User: A cysteine lies among aromatic and charged side chains on a helical face of an XkdX family protein from Bacillota. That face is the target for a nanobody.

Target: MTFKQAFFKIYDRKINAGEITFSQTGIKKDDFTRLCTEEGFVFDEETLEKISVTMKLTEAEKTMLSDTLEKDIVSK

Starting nanobody: QVQLQESGGGLVQAGGSLRLSCAASGSNIYYSTNGWYRQAPGKQRELLASISSSGSTKYADSVKDRFTISRDNAKNTVYLQINSLKPEDTAVYYCNSAIIFSEDDKEDYWGQGTQVTVSS

Backbone model:
């Protein structure tokens, strides 16, 4: 599972449940557009720290996101 | 730059089938809502099918039993299987990708369209 897949799994669930709105996340539209449209784009650390609060991420959700970032480091 | 390219259209006899493809290039946009529309001469463009980033699908009542939208994330491609074609399905078919921020605030990307012509 990629960072984008994990992020959108969490984001879509919270949006559909009415727990958050896009504006509440504080994500810049340009960054969100890049996440959707640029294959290698991931949020910077500042944005990741912000959304952990604004999207009300649980510790399990934070771990799921961080684990996806570590996948590219694993040697074969 | 997001670019969408439709393919798979053509001339087909009534009762036939086609598989339309929409390949995205310059970007990876299937984490947005993707849709297929059509426009016949003299008519307004109509939504046929959509697939959300989570994979949820919706269909227009007019095509619900005959058309199937799907997505292959690895190929950056959205498909529309169009079966049991009728002459009234003759139109230019467009793919769309939308990044939705709110009901009134979205970014739309469109393909150039592919012609489907159904002969009787």
């Amino acid at each position: 599972m990629t960072f984008k897949q994990a992020f959108f799994k969490i984001y879509d669930r919270k949006i559909n449940a009415g727990e958050i709105t896009f504006s509440q996340t504080g994500i810049k539209k340009d960054d969100f557009t890049r996440l959707c449209t640029e294959e290698g784009f991931v949020f910077d650390e500042e944005t990741l720290e912000k959304i952990s609060v604004t999207m009300k991420l649980t510790e399990a959700e934070k771990t799921m996101l961080s684990d996806t970032l570590e996948k590219d480091i694993v040697s074969k | 730059q997001v670019q969408l390219q439709e393919s798979g259209g053509g001339l087909v006899q009534a009762g036939g089938s086609l598989r339309l493809s929409c390949a995205a290039s310059g970007s990876n946009i299937y984490y947005s809502t993707n849709g297929w529309y059509r426009q016949a001469p003299g008519k307004q463009r109509e939504l046929l099918a959509s697939i959300s980033s989570s994979g949820s699908t919706k269909y227009a009542d007019s095509v619900k039993d005959r058309f199937t939208i799907s997505r292959d994330n690895a190929k950056n491609t959205v498909y529309l299987q169009i079966n049991s074609l009728k002459p009234e399905d003759t139109a230019v078919y467009y793919c769309n990708s939308a990044i939705i921020f709110s009901e009134d605030d979205k970014e739309d990307y469109w393909g150039q369209g592919t012609q489907v012509t159904v002969s009787s």

How does the nanobody sit there?

Reply: The structures and binding effects here are all inferred by computation, and none has been observed. Numbering is sequential along each chain. CDR1 lies near target F8 and T37, CDR2 reaches target D12, and CDR3 covers target F22, K29, F32, T33 and C36. Each replacement is made in the nanobody, on the best design so far.

User: D105 in CDR3 forms a salt bridge with target K29. What about D to Q at position 105?

Reply: Computed binding goes down sharply, and no reliable pose emerges. Glutamine is neutral and longer, so it may fit poorly against the lysine.

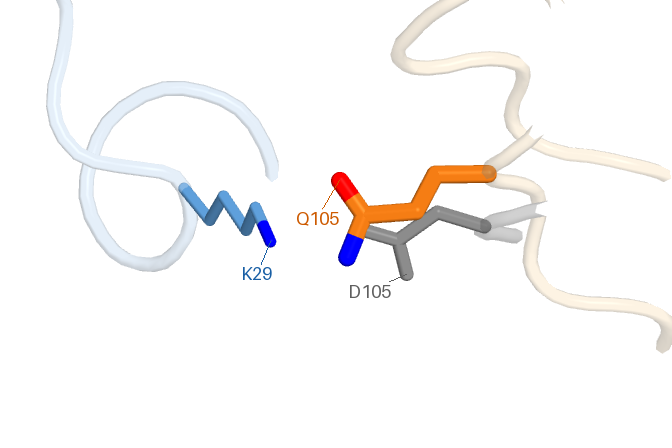
D to Q at position 105 near target K29, with the old side chain gray, the new one orange and target residues blue. Dashes in these pictures mark polar contacts in a single prediction; only those that persist from model to model count as bonds in the text.

User: S52 in CDR2 has no lasting target contact. And S to R at position 52?

Reply: This design comes out ahead in the prediction and is kept. R52 hydrogen-bonds to target N16, probably thanks to its reach, while framework V2 leaves target T37.

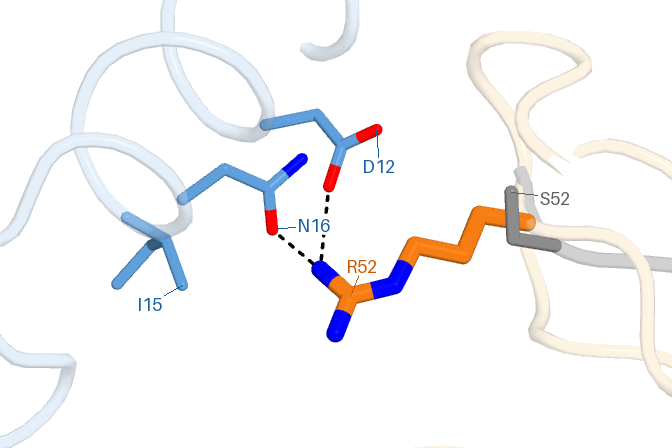
S to R at position 52, with target D12, I15 and N16.

User: S32 in CDR1 only grazes target C36. What does S to F at position 32 do?

Reply: Computed binding goes up greatly, and the replacement carries forward. The ring rests on target C36 and T37, plausibly covering surface that serine leaves bare. Nanobody Y30 also gains target Q5 and F8, and R52 settles against target D12, though S27 and Y31 lose target T37 and Q5 respectively.

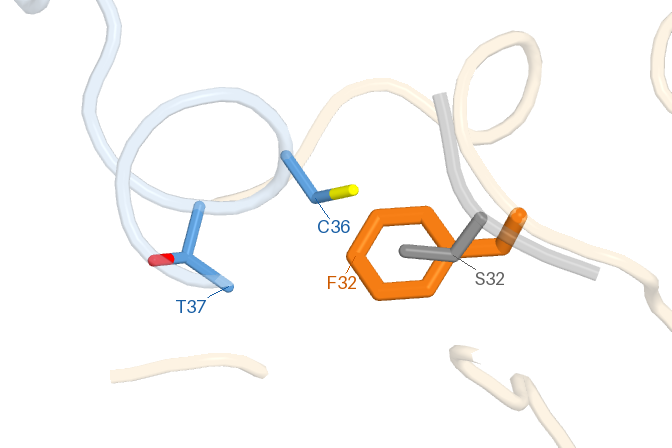
S to F at position 32, with target C36 and T37.

User: Next come G to Y at position 26, Y to M at 31 and D to Y at 105. G26 brushes target T37, Y31 contacts target K4, F8 and C36, and D105 pairs with target K29.

Reply: Together they come out far behind in the prediction. Y26 only skims the target, M31 trades target K4 for L35, and Y105 leans on target K29 without a charge pair. R52 also loses target D12. No single replacement can be blamed.

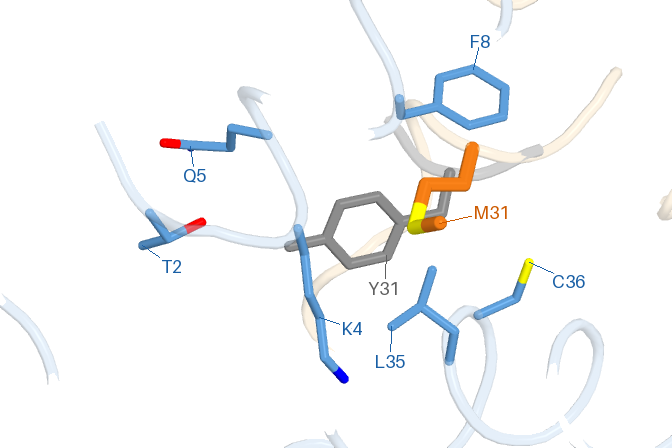
Y to M at position 31, with target K4, F8, L35 and C36.

User: I99 in CDR3 sits against target F32, T33 and C36. How does I to L at position 99 fare?

Reply: Computed binding goes down steeply. Leucine keeps target T33 and C36 but misses target F32, and Y30 slips off target F8. The two side chains are isomers, so branching position seems to matter.

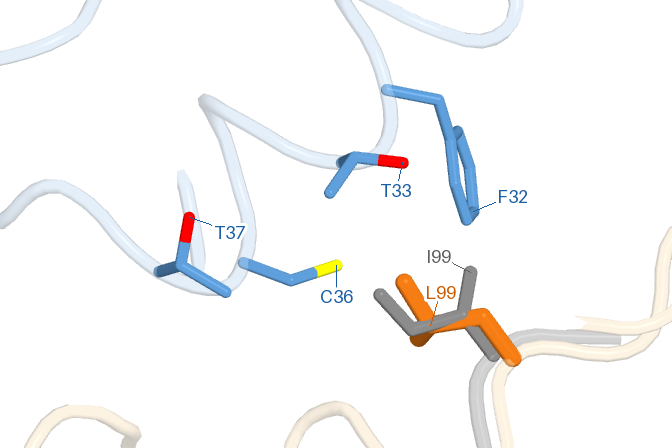
I to L at position 99, with target F32, T33 and C36.

User: What about Y to D at position 30, I to R at 99 and D to S at 105? Y30 lies on target Q5 and F8, I99 on the patch around target C36, and D105 by target K29.

Reply: The design falls far behind in the prediction, with no dependable pose. Putting charges at packing positions could be costly, but the effects cannot be separated.

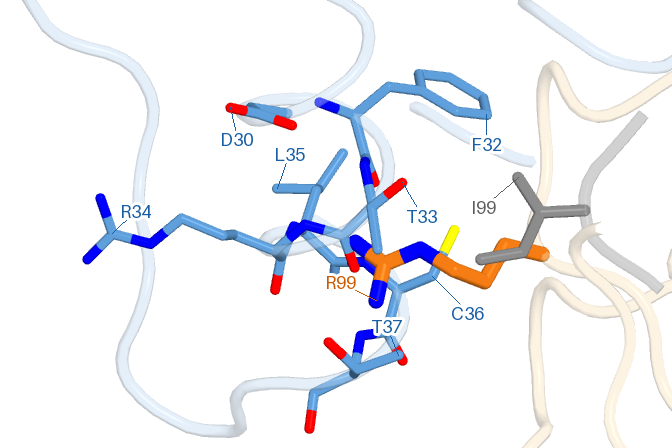
I to R at position 99, laid onto the earlier design's pose, with target F32, T33 and C36.

User: R52 now lies against target D12 and N16, with a salt bridge to D12. What if it reverts, R to S at position 52?

Reply: Computed binding holds about level, and arginine stays. Serine now hydrogen-bonds to target D12, while nanobody V2, S27 and Y109 gain contacts around target C36 and T37. These may compensate, so arginine's earlier advantage appears to depend on context.

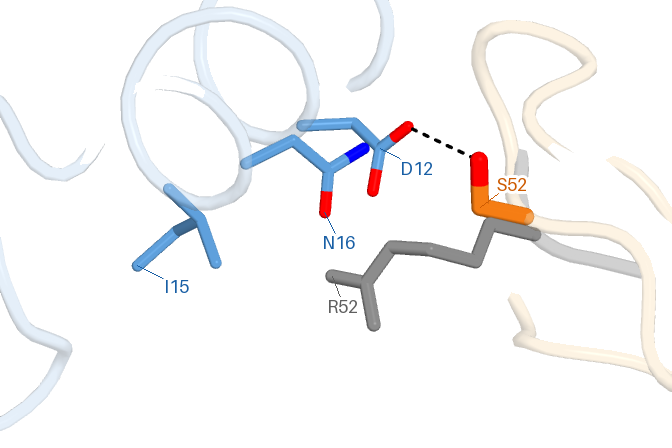
R to S at position 52, with target D12, I15 and N16.

User: And R to K at position 52, in place of that same arginine on target D12 and N16?

Reply: Lysine comes out far behind in the prediction. It hydrogen-bonds to target N16 but misses D12, and Y30 loses target F8. Positive charge alone seems insufficient.

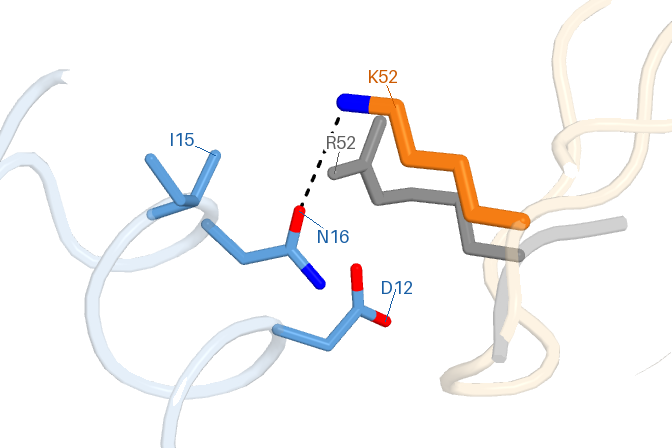
R to K at position 52, with target D12, I15 and N16.

User: Now take T to I at position 33, S to G at 54 and F to Y at 101. Nanobody T33 has no stable contact, S54 bonds to target D12 through side chain and backbone, and F101 nestles against target F22, K29 and F32.

Reply: Computed binding goes up, and all three carry forward. I33 still has no stable contact, and G54 keeps the backbone bond. Y101 retains the packing and hydrogen-bonds to target T33, which nanobody E107 releases. This design cannot show which replacement helps.

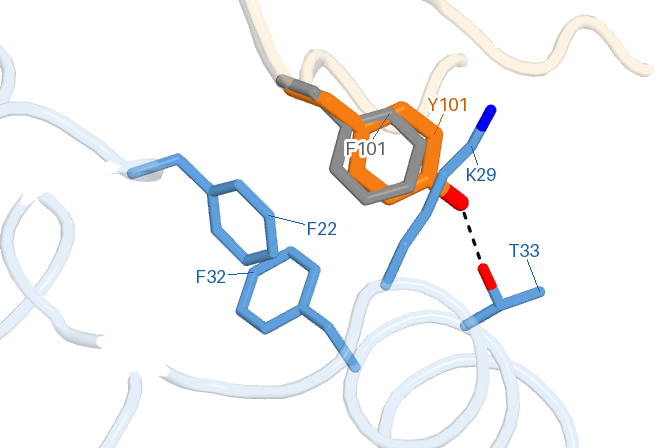
F to Y at position 101, with target F22, K29, F32 and T33.

User: With R52 still on target D12 and N16, what does R to A at position 52 give?

Reply: A large drop in computed binding. Alanine scarcely reaches target D12, S53 loses its packing there, and Y30 leaves target F8. Once the nanobody has F32, a polar bond from position 52 to D12 seems important: arginine and serine make one, while lysine and alanine do not.

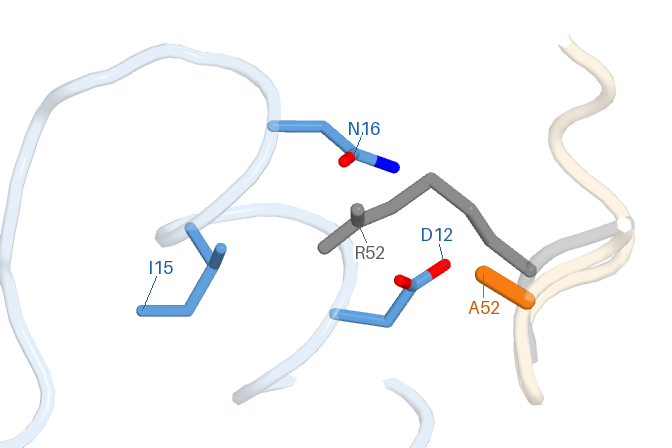
R to A at position 52, with target D12, I15 and N16.

User: S56 in CDR2 hydrogen-bonds to target N16. What about S to T at position 56?

Reply: The prediction is essentially unchanged, so serine remains. Threonine makes the same bond, and its extra methyl apparently adds little.

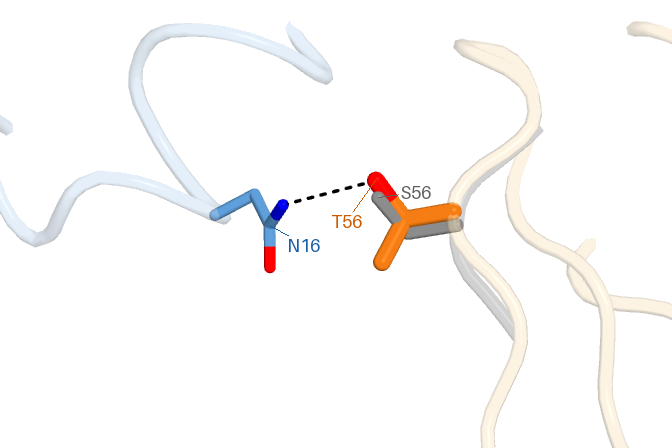
S to T at position 56, with target N16.

User: D105 still has its salt bridge to target K29. How about D to N at position 105?

Reply: The two designs come out about even in the prediction, and aspartate is retained. Asparagine hydrogen-bonds to target K29, so the charge looks dispensable. Length may explain the contrast with glutamine, though that replacement is made in a different background.

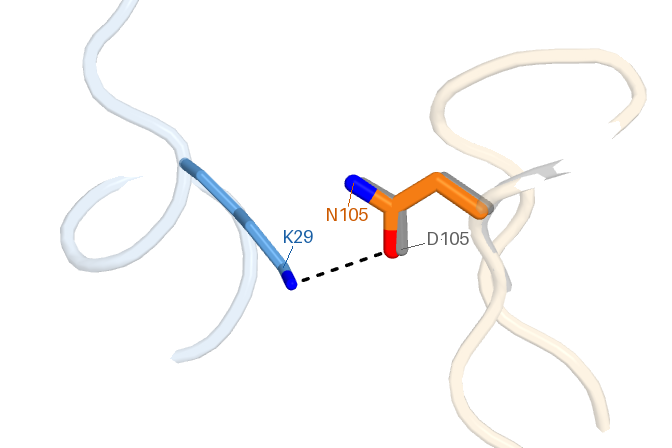
D to N at position 105, with target K29.

User: G26 in CDR1 just brushes target T37. What follows from G to H at position 26?

Reply: Computed binding goes down heavily. Histidine also only brushes T37, so the contacts do not explain it. The loop may need glycine's backbone freedom.

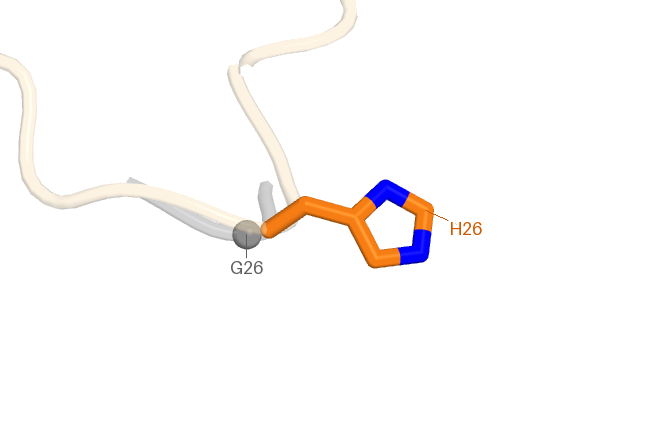
G to H at position 26, with no target residue close enough to draw.

User: Consider F to L at position 32, R to E at 52 and I to L at 99. Nanobody F32 covers target C36 and T37, R52 holds target D12 and N16, and I99 meets target F32, T33 and C36.

Reply: This combination lands far behind in the prediction and finds no trustworthy pose. Glutamate could repel target D12, and L99 is already unfavorable alone, so the effect of L32 is unknown.

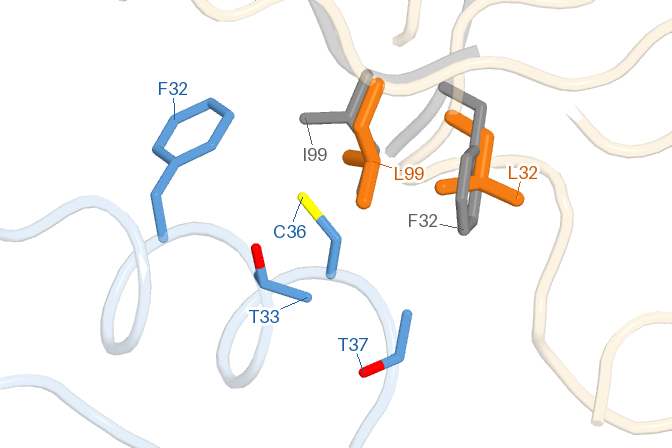
I to L at position 99 and F to L at 32, with target F32, T33, C36 and T37.

User: Y30 in CDR1 rests on target Q5 and F8. And Y to F at position 30?

Reply: Down goes computed binding, by a wide margin. Phenylalanine holds no steady target contact. The hydroxyl may help seat the ring, although no specific hydrogen bond accounts for that.

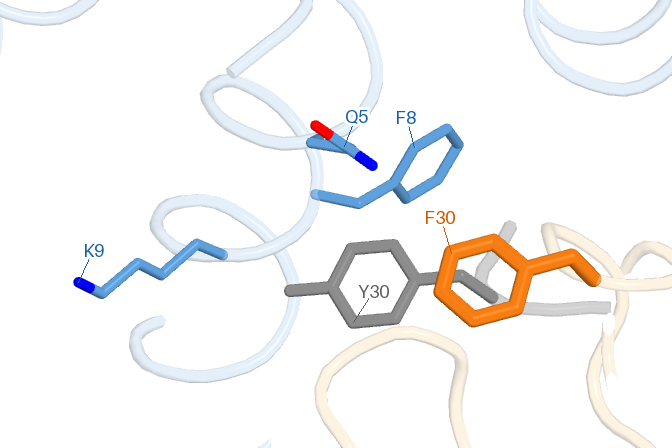
Y to F at position 30, with target Q5, F8 and K9.

User: What about I to V at position 99, where isoleucine touches target F32, T33 and C36?

Reply: Valine comes out behind in the prediction. It keeps target F32 and C36 but loses T33. It shares isoleucine's branching and is one carbon smaller, which suggests that the patch needs both shape and reach.

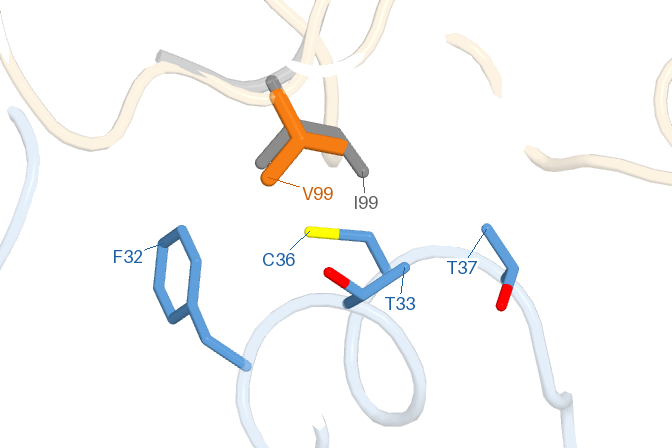
I to V at position 99, with target F32, T33 and C36.

User: Y31 in CDR1 spans target K4, F8 and C36. What happens with Y to E at position 31?

Reply: Computed binding goes down drastically, leaving no credible pose. Glutamate might pair with target K4, but it probably cannot replace a ring against F8 and C36.

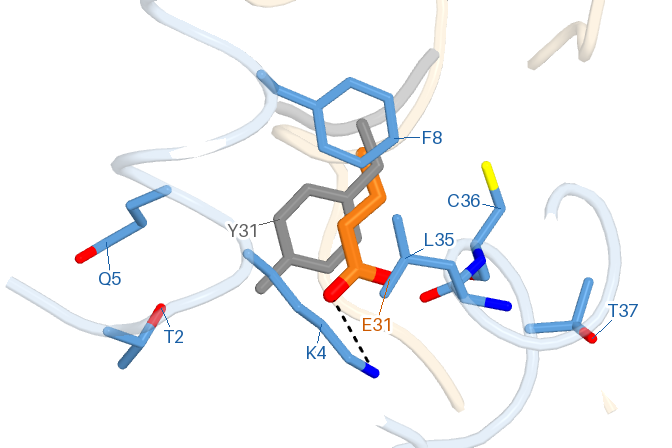
Y to E at position 31, with target K4, F8 and C36.

User: Y101 lies against target F22, K29 and F32 and bonds to target T33. How does Y to R at position 101 do?

Reply: The prediction puts it far behind, with no settled pose. Arginine likely suits the aromatic patch poorly and brings positive charge close to target K29.

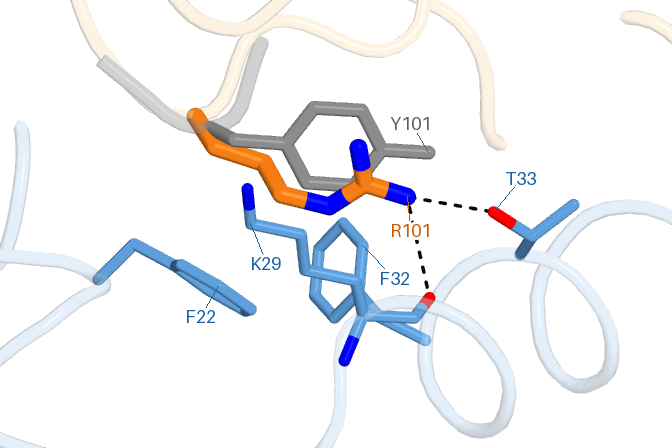
Y to R at position 101, with target F22, K29, F32 and T33.

User: And Y to F at position 101, from the same tyrosine and contacts?

Reply: Computed binding stays about the same, and tyrosine is kept. Phenylalanine preserves the packing, while nanobody E107 takes back the bond to target T33. The ring seems to be what counts, so the earlier combined gain probably comes from I33, G54 or both.

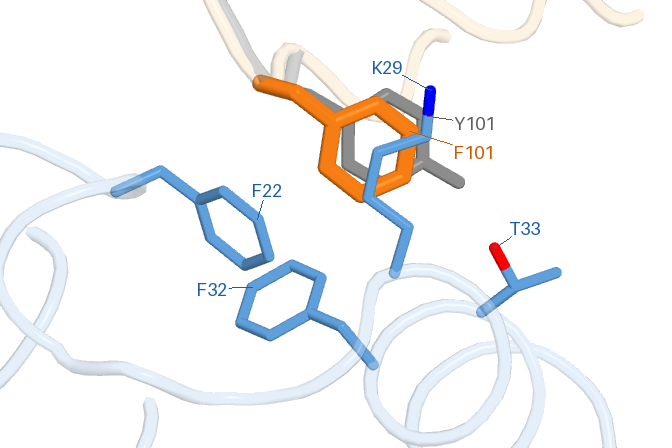
Y to F at position 101, with target F22, K29, F32 and T33.

User: Which design is best overall?

Reply: The one with F32, I33, R52, G54 and Y101. It comes out far ahead of the start in the prediction, with a confidently modelled interface.

Final nanobody: QVQLQESGGGLVQAGGSLRLSCAASGSNIYYFINGWYRQAPGKQRELLASIRSGGSTKYADSVKDRFTISRDNAKNTVYLQINSLKPEDTAVYYCNSAIIYSEDDKEDYWGQGTQVTVSS

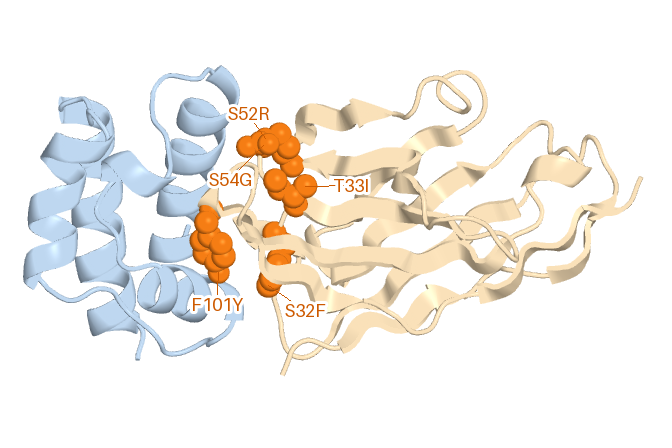
The final complex, with the target pale blue, the nanobody pale orange and side chains that differ from the start as orange spheres.

User: What does this target want from a binder?

Reply: The predictions favor close, largely aromatic packing. In CDR1, that means Y30 on target Q5 and F8, Y31 across target K4, F8 and C36, and F32 on target C36 and T37. In CDR3, it means isoleucine at 99 against target F32, T33 and C36, and tyrosine or phenylalanine at 101 beside target F22, K29 and F32.

The polar contacts allow some choice: arginine or serine at 52 for target D12, serine or threonine at 56 for target N16, and aspartate or asparagine at 105 for target K29.

The predictions disfavor charges in place of the rings at 31 and 101, histidine for G26, and alanine at 52. They also warn against swaps that merely look conservative: phenylalanine at 30, lysine at 52, leucine or valine at 99, and glutamine at 105.